Biochemist: The target is a tetratricopeptide repeat protein from Streptomyces, possibly one domain of a longer chain. Repeats of this family stack helices into a scaffold that often binds other proteins.
Target sequence: MALRHRAHYLSEIGDLAGAVEVSEQLLADRLRVLGEDHPQVLTTRHNLANLRGRAGDAAGAAEALERLVPDMERVHGADFICTVLSRRAAVRWREEADGTSQGTE
The binder is a minibinder built mainly of helices.
Starting sequence: MVENLSDEEIEEIVDEAIKQVIDFMGGDLEAMVLTFGPDDLIAVIRGRENYSEKQKKRVSELVDEKYKEMAEEVRKEREEEEEEEE

Predicted complex (target, then binder):
């Protein structure tokens, strides 16, 4: 997909805000075509959250993943490897957003 | 239960975990590499069994190696796609 490749390219060159914008477009498109529970929609939500966190919006990343994890648990189960991966990412971005990973040691 | 797993058995566990993620991504290797980093996958695999420290180190080495292989494969696939579209 052209949008996925463009988001990746922007991320590689360090234009994380651009990568976020392109990934938001990709998510909207996939949601319309595939539906909210489709694996490609769920994984696009995960990747977009990571991009937001890398772009400096740790709180936005945490919020997105905290919403995603219950959906992953409902659709695929709490022990499914991708559910666990998303849950770990949610915890990591929440800790970053709250300052525990940098300011408190 | 403590298991004394061989290096080959640990590699099978790592390969199966990677396969499950790739299958969830619809077989899209590029999407896998871009979405899920090796550190998180290492942590998930390490947490599913009561591994020794030596086994944990082996898991980390295997996942890192497999991610390098996947990243190179993605690069080759991009090059092949560019050639076919000409």
């Amino acid at each position: 997909m052209a949008l996925r490749h463009r988001a990746h390219y922007l991320s590689e060159i360090g234009d994380l805000a651009g990568a976020v914008e392109v990934s938001e477009q990709l998510l909207a498109d996939r949601l319309r075509v595939l539906g909210e529970d489709h694996p490609q929609v769920l994984t696009t939500r995960h990747n977009l959250a990571n991009l937001r966190g890398r772009a400096g919006d740790a709180a936005g990343a945490a919020e997105a993943l905290e919403r995603l994890v219950p959906d992953m648990e409902r659709v695929h189960g709490a022990d499914f490897i991708c559910t666990v991966l998303s849950r770990r990412a949610a915890v990591r971005w929440r800790e970053e957003a709250d300052g525990t990973s940098q300011g408190t040691e | 239960m403590v298991e004394n797993l061989s290096d080959e058995e640990i590699e099978e566990i790592v390969d199966e975990a990677i396969k499950q993620v790739i299958d969830f991504m619809g077989g899209d290797l590029e999407a896998m590499v871009l979405t899920f980093g090796p550190d998180d996958l290492i942590a998930v695999i390490r947490g599913r069994e009561n591994y020794s420290e030596k086994q944990k180190k082996r898991v980390s080495e295997l996942v890192d190696e497999k991610y390098k292989e996947m990243a190179e494969e993605v690069r080759k696939e991009r090059e092949e796609e560019e050639e076919e579209e000409e």
How does this first baseline sit?

Structural biologist: Its helices 1 and 3 cover a greasy patch on the target. Binder Phe24 reaches Leu42, Thr43, Met72, Phe80 and Cys82, while Val21, Leu41 and Val44 gather around Ile81. Near the start of helix 2, binder Asp28 and Glu30 pair with target Arg4. On helix 3, Asp40 pairs with Arg92, and Arg48 bonds to the backbone of Asp79. On helix 4, Arg78 meets His8 and Glu12. All of this is computed, not measured: structures are predicted, and each verdict on binding comes from scoring the predicted interface.

Biochemist: The first trial makes two substitutions, Q20L on helix 1 and A43M on helix 3. Does more grease help?

Structural biologist: The pair is inferior by the score, so the baseline stays. Gln20 only grazes target Ile81, and Leu20 packs against it properly. Residue 43 stays at the fringe of Arg88 either way. The contacts don't explain the loss.

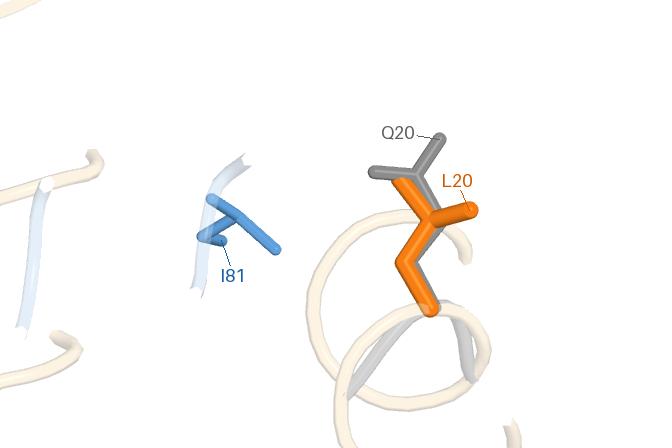
Close-up of Q20L, with the old side chain gray, the new one orange and the target's Ile81 blue. Each close-up shows one of several predicted models, with close polar atoms joined by dashes; the discussion ignores those that don't recur across predictions.

Biochemist: Next come E30F on helix 2 and R48L on helix 3, each trading a charged side chain for a greasy one.

Structural biologist: This trial is predicted to be deleterious, and the baseline is kept. Glu30 gives up its salt bridge with target Arg4 and its hydrogen bond to His5; Phe30 packs on His8 instead. Arg48 loses its bond to the backbone of Asp79 and its packing on Ile81, as Leu48 finds no steady partner. The binder also shifts. Losing polar partners probably costs more than the new packing returns, though the trial can't divide the blame.

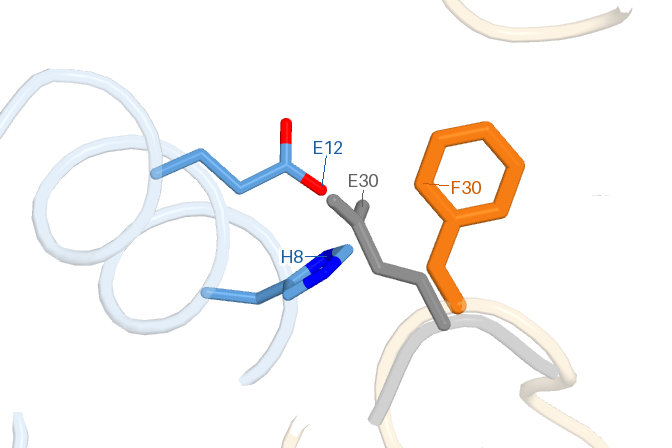
Close-up of E30F, with the old binder laid onto the new pose and the target's His8 and Glu12 drawn.

Biochemist: What about F36R, in the loop after helix 2, with R78T on helix 4?

Structural biologist: Far inferior by the score; nothing carries forward. In the baseline, Phe36 packs on target His46, Cys82 and Leu85, and Arg78 holds His8 and Glu12. The variant's pose is too uncertain to read new contacts from. A charged arginine likely suits that greasy pocket badly, but losing Arg78 may matter too.

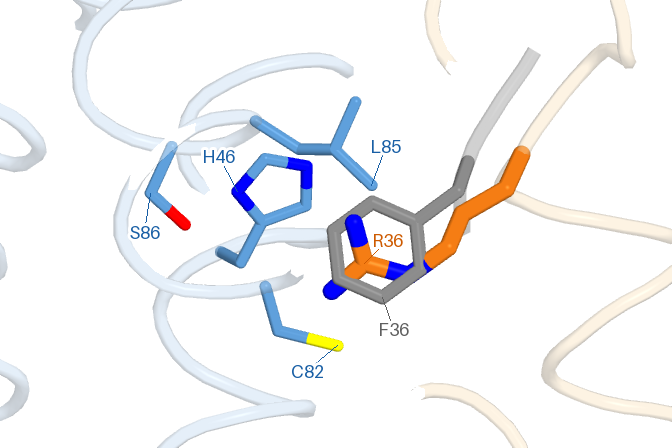
Close-up of F36R, with the target's His46, Cys82, Leu85 and Ser86 drawn.

Biochemist: Now F24R in the middle of helix 1, and E81L near the end of helix 4.

Structural biologist: Strongly deleterious, according to the prediction, so the baseline holds. Phe24 packs broadly, from Pro39 to Cys82. Arg24 keeps only Phe80 and adds a bond to the backbone of His76. Leu81 gains packing on His5, which Glu81 hardly meets, and the whole pose moves. A likely reason is that a charge replaces an aromatic ring in a mostly greasy site.

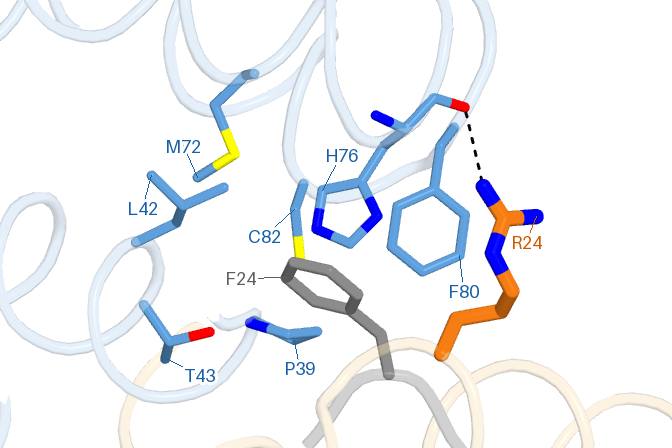
Close-up of F24R, with target residues including Leu42, Thr43, Met72, Phe80 and Cys82 drawn.

Biochemist: The next trial puts polar amides at two positions: M25Q on helix 1 and T35N on helix 2.

Structural biologist: The pair is superior by the score and becomes the new baseline. Met25 packs on target Thr43, whereas Gln25 hydrogen-bonds to Asn47. Thr35 packs on His46; Asn35 bonds to Asn47, packs on it, and makes a backbone hydrogen bond to Asn50. Phe24 gives up Pro39 and His76 but gains a backbone bond to Thr43. Amide side chains plausibly suit this asparagine-lined stretch, though neither substitution is tested alone.

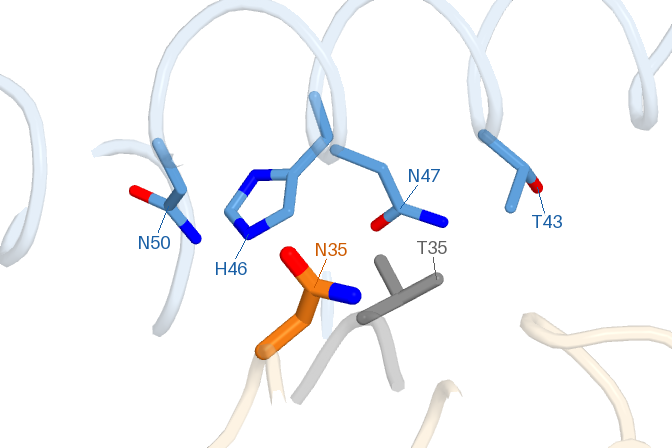
Close-up of T35N, with the target's Thr43, His46, Asn47 and Asn50 drawn.

Biochemist: On that new baseline, Q20M on helix 1 joins L41F on helix 3.

Structural biologist: Predicted to be deleterious, and not adopted. Residue 20 packs on target Ile81 before and after. Leu41 also packs on Ile81, and Phe41 adds Leu85. Phe24 recovers Pro39 and His76 but drops its backbone bond to Thr43. With so much packing kept or gained, the contacts give no clear reason.

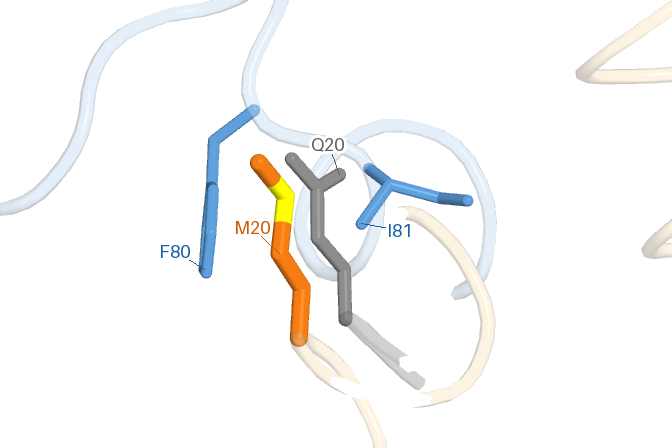
Close-up of Q20M, with the target's Phe80 and Ile81 drawn.

Biochemist: Then two tyrosines: F24Y on helix 1 and R48Y on helix 3.

Structural biologist: By the score this variant is inferior, and the baseline remains. Tyr24 holds Thr43, Met72 and Cys82, exchanging Phe80 for Leu85. Tyr48 has no steady contact, so Arg48's bond to the backbone of Asp79 and its packing on Ile81 both vanish. The pose shifts, and Leu41 comes off Ile81. The lost Arg48 contacts may be part of the cause, but Tyr24 can't be cleared.

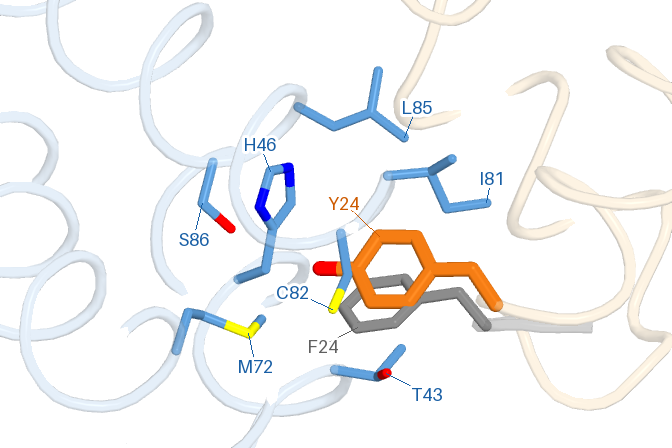
Close-up of F24Y, with target residues including Thr43, Met72, Cys82 and Leu85 drawn.

Biochemist: Two neighbors on helix 3 follow: D40W and A43Q.

Structural biologist: The pair is far inferior by the score and is dropped. Asp40 makes salt bridges with target Arg88 and Arg92, while Ala43 just brushes Arg88. The variant has no pose firm enough to show what replaces them. Tryptophan carries no negative charge to offer two arginines, which probably hurts.

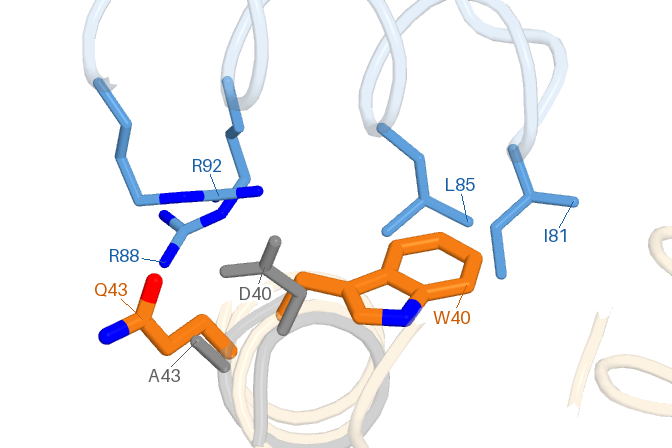
Close-up of D40W and A43Q, with the variant laid onto the earlier design's pose and the target's Ile81, Leu85, Arg88 and Arg92 drawn.

Biochemist: Now G26E, in the loop after helix 1, with E30S on helix 2. One acid arrives as another leaves.

Structural biologist: That trial is predicted to be beneficial and sets the new baseline. Gly26 has no steady contact. Glu26 forms salt bridges with target Arg4 and Arg30, and hydrogen-bonds to Gln40. Glu30 holds His8; Ser30 bonds to Glu12 instead, while neighboring Asp28 and Ala31 pick up His8. A negative charge between two arginines is the likeliest gain, but the trial can't separate it from E30S.

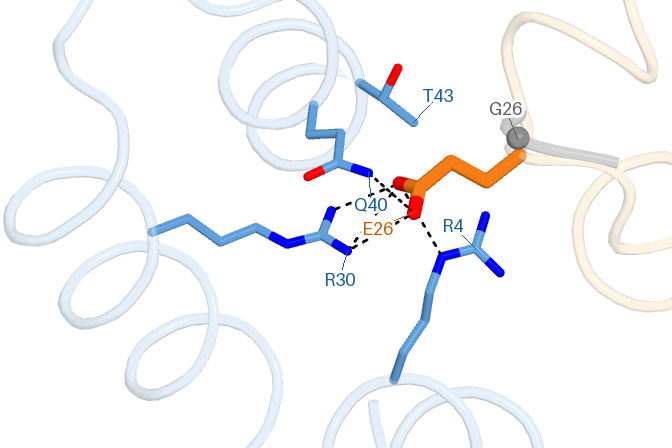
Close-up of G26E, with the target's Arg4, Arg30, Gln40 and Thr43 drawn.

Biochemist: Next are A17E and F24L, both on helix 1.

Structural biologist: Strongly deleterious by prediction; the baseline stands. Glu17 packs on target Ile81, which Ala17 barely meets. Leu24 keeps the backbone bond to Thr43 and packing on Phe80 and Cys82, but loses packing on Thr43, His46 and Met72. Leucine is smaller than phenylalanine and has no ring, so it may fill the site less well. Glu17 could also contribute.

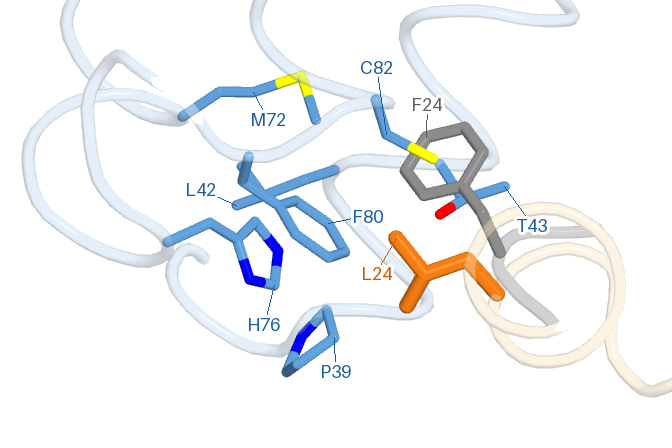
Close-up of F24L, with target residues including Thr43, Met72, Phe80 and Cys82 drawn.

Biochemist: F24Y returns on this newer baseline, now with L41I on helix 3.

Structural biologist: Inferior by the score again, so neither substitution is kept. Tyr24 packs widely, loses His46, and gains Pro39 and a hydrogen bond to His76. Ile41 moves from target Ile81 to Leu85. Tyr24's contacts look at least as rich as before, so they don't account for the result.

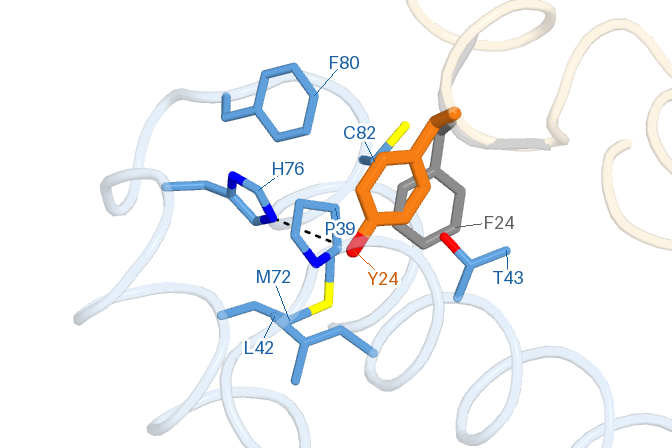
Close-up of F24Y, with target residues including Thr43, Met72, His76, Phe80 and Cys82 drawn.

Biochemist: What do L34I, on helix 2, and F36W, in the loop after it, do together?

Structural biologist: They are predicted to be deleterious, and the baseline is unchanged. Leu34 packs on target His8 and Glu12; Ile34 keeps His8 and adds a backbone bond to Asn50. Trp36 retains Phe36's partners and adds Thr43 and Asn47. Elsewhere, Phe24 loses its backbone bond to Thr43, and Glu26 loses its salt bridge with Arg4. Perhaps the bulkier tryptophan disturbs its surroundings, but that is only an inference.

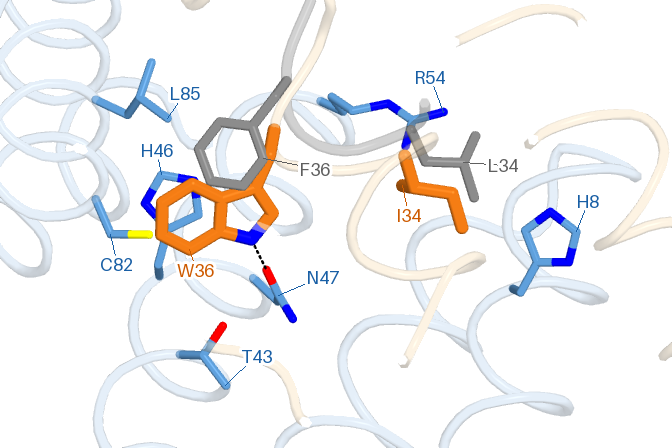
Close-up of F36W and L34I, with target residues including His8, His46, Asn47, Cys82 and Leu85 drawn.

Biochemist: Two side chains on helix 3 are cut short next: L41A and R48S.

Structural biologist: Far inferior by the score, so both are left behind. Leu41 packs on target Ile81, and Arg48 packs there too while bonding to the backbone of Asp79. The variant's pose can't be trusted to show replacements. Both new side chains are much smaller and probably leave Ile81 poorly covered.

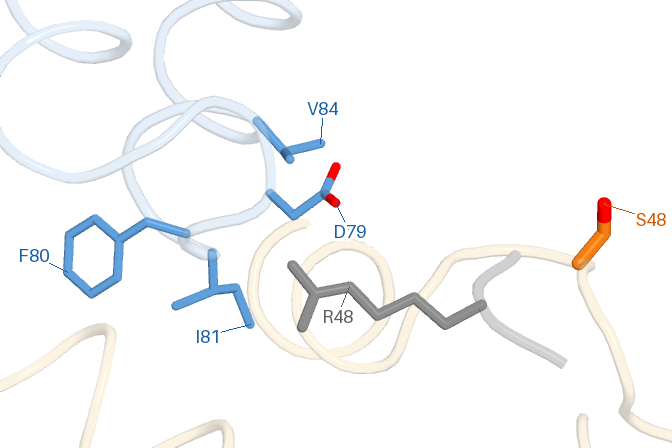
Close-up of R48S, with the variant laid onto the earlier design's pose and the target's Asp79, Phe80, Ile81 and Val84 drawn.

Biochemist: E26Q, in the first loop, tests an amide in place of the acid. V74K on helix 4 comes with it.

Structural biologist: The prediction is strongly deleterious, and Glu26 stays in the baseline. Gln26 still meets target Gln40, but both salt bridges, to Arg4 and Arg30, are gone. Lys74 loses Val74's faint touch on Glu12. Nearby, Asp28 and Ala31 let go of His8, and Ser30 of Glu12. The missing charge at 26 is the likelier cause, since Val74 does so little.

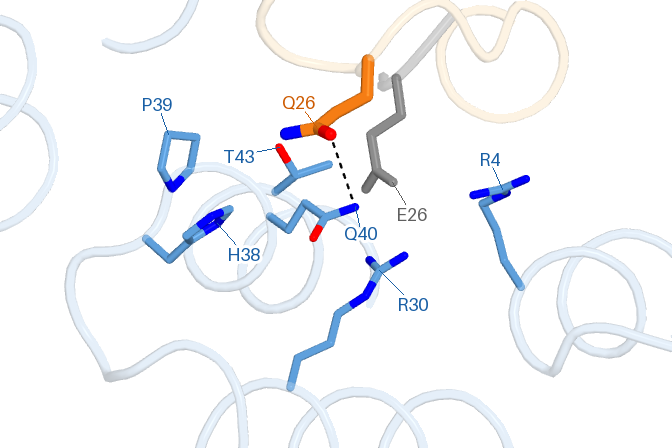
Close-up of E26Q, with target residues including Arg4, Arg30 and Gln40 drawn.

Biochemist: And F24T on helix 1 with D40Q on helix 3?

Structural biologist: Far inferior by the score; the baseline holds. Thr24 keeps the backbone bond to Thr43 and some packing on Phe80 and Cys82, but loses His46 and Met72. Gln40 hydrogen-bonds to Arg88 and packs on Arg92, without Asp40's salt bridges. A small side chain at 24 and an uncharged one at 40 both plausibly weaken the modelled interface.

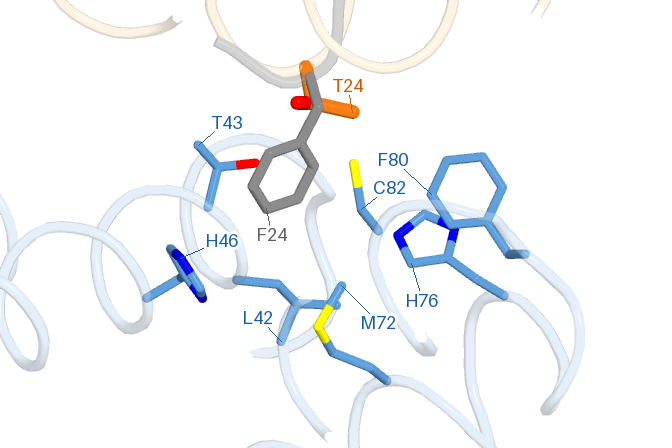
Close-up of F24T, with target residues including Thr43, His46, Met72, Phe80 and Cys82 drawn.

Biochemist: F24L comes back, this time beside R48N on helix 3.

Structural biologist: Once more it is predicted to be strongly deleterious, and nothing is carried forward. Leu24 packs only on target Phe80 and Cys82, and the backbone bond to Thr43 is lost as well. Asn48 has no steady contact, so the link to Asp79 goes too. Asparagine is shorter than arginine, and may simply not reach.

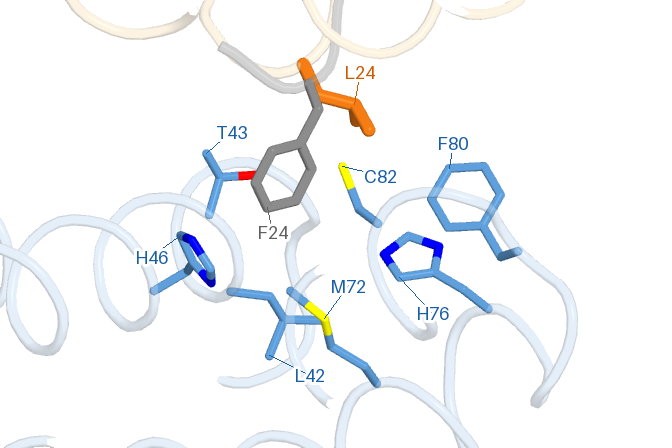
Close-up of F24L, with target residues including Thr43, His46, Met72, Phe80 and Cys82 drawn.

Biochemist: Now D28N, in the first loop, and D40E on helix 3. One removes a charge; the other keeps it.

Structural biologist: Together they are neutral, so the baseline stays. Asp28 has a salt bridge with target Arg4 and a hydrogen bond to His8; Asn28 only skims that area. Glu40 keeps both salt bridges, to Arg88 and Arg92, and packs on Arg92. Keeping the charge at 40 seems tolerated, but a flat result could hide opposing effects.

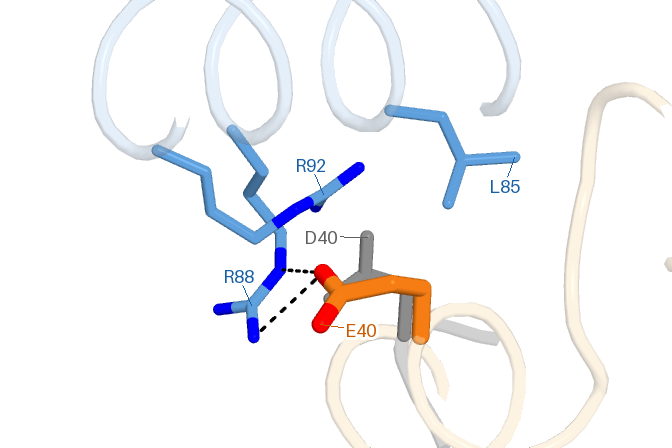
Close-up of D40E, with the target's Leu85, Arg88 and Arg92 drawn.

Biochemist: So which design comes out best?

Structural biologist: The baseline carrying M25Q, T35N, G26E and E30S, which is far superior to the start by the score.
Best design: MVENLSDEEIEEIVDEAIKQVIDFQEGDLSAMVLNFGPDDLIAVIRGRENYSEKQKKRVSELVDEKYKEMAEEVRKEREEEEEEEE

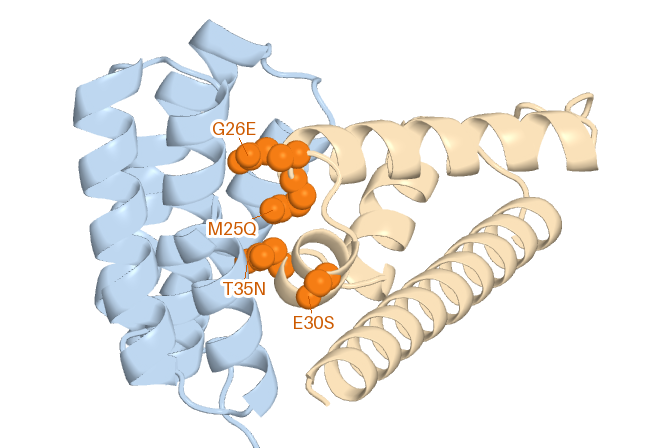
The whole final complex, with the target pale blue, the binder pale orange and the side chains that differ from the start shown as orange spheres.

Biochemist: What does this target want from a binder?

Structural biologist: The predictions favor phenylalanine at 24, against target Thr43, Met72, Phe80 and Cys82. Arginine, leucine, threonine and tyrosine there all come with losses, though always beside a second substitution. They also favor phenylalanine at 36 and leucine at 41, the latter over Ile81.

Acids belong opposite the target's arginines: Glu26 facing Arg4 and Arg30, and Asp40 facing Arg88 and Arg92, where glutamate also seems acceptable. Arg48 looks worth keeping, as every replacement tried is in a losing pair, and none shows a steady contact. Amides at 25 and 35 suit Asn47 and Asn50, at least as a pair.

Avoid placing a charge in the greasy pocket, stripping charge from 26 or 40, or trimming the large side chains at 24 and 41. Extra grease at 20 is no safe bet either: it comes with losses even where packing on Ile81 is kept or improved. Since every trial pairs its substitutions, single changes would be the way to settle each of these points.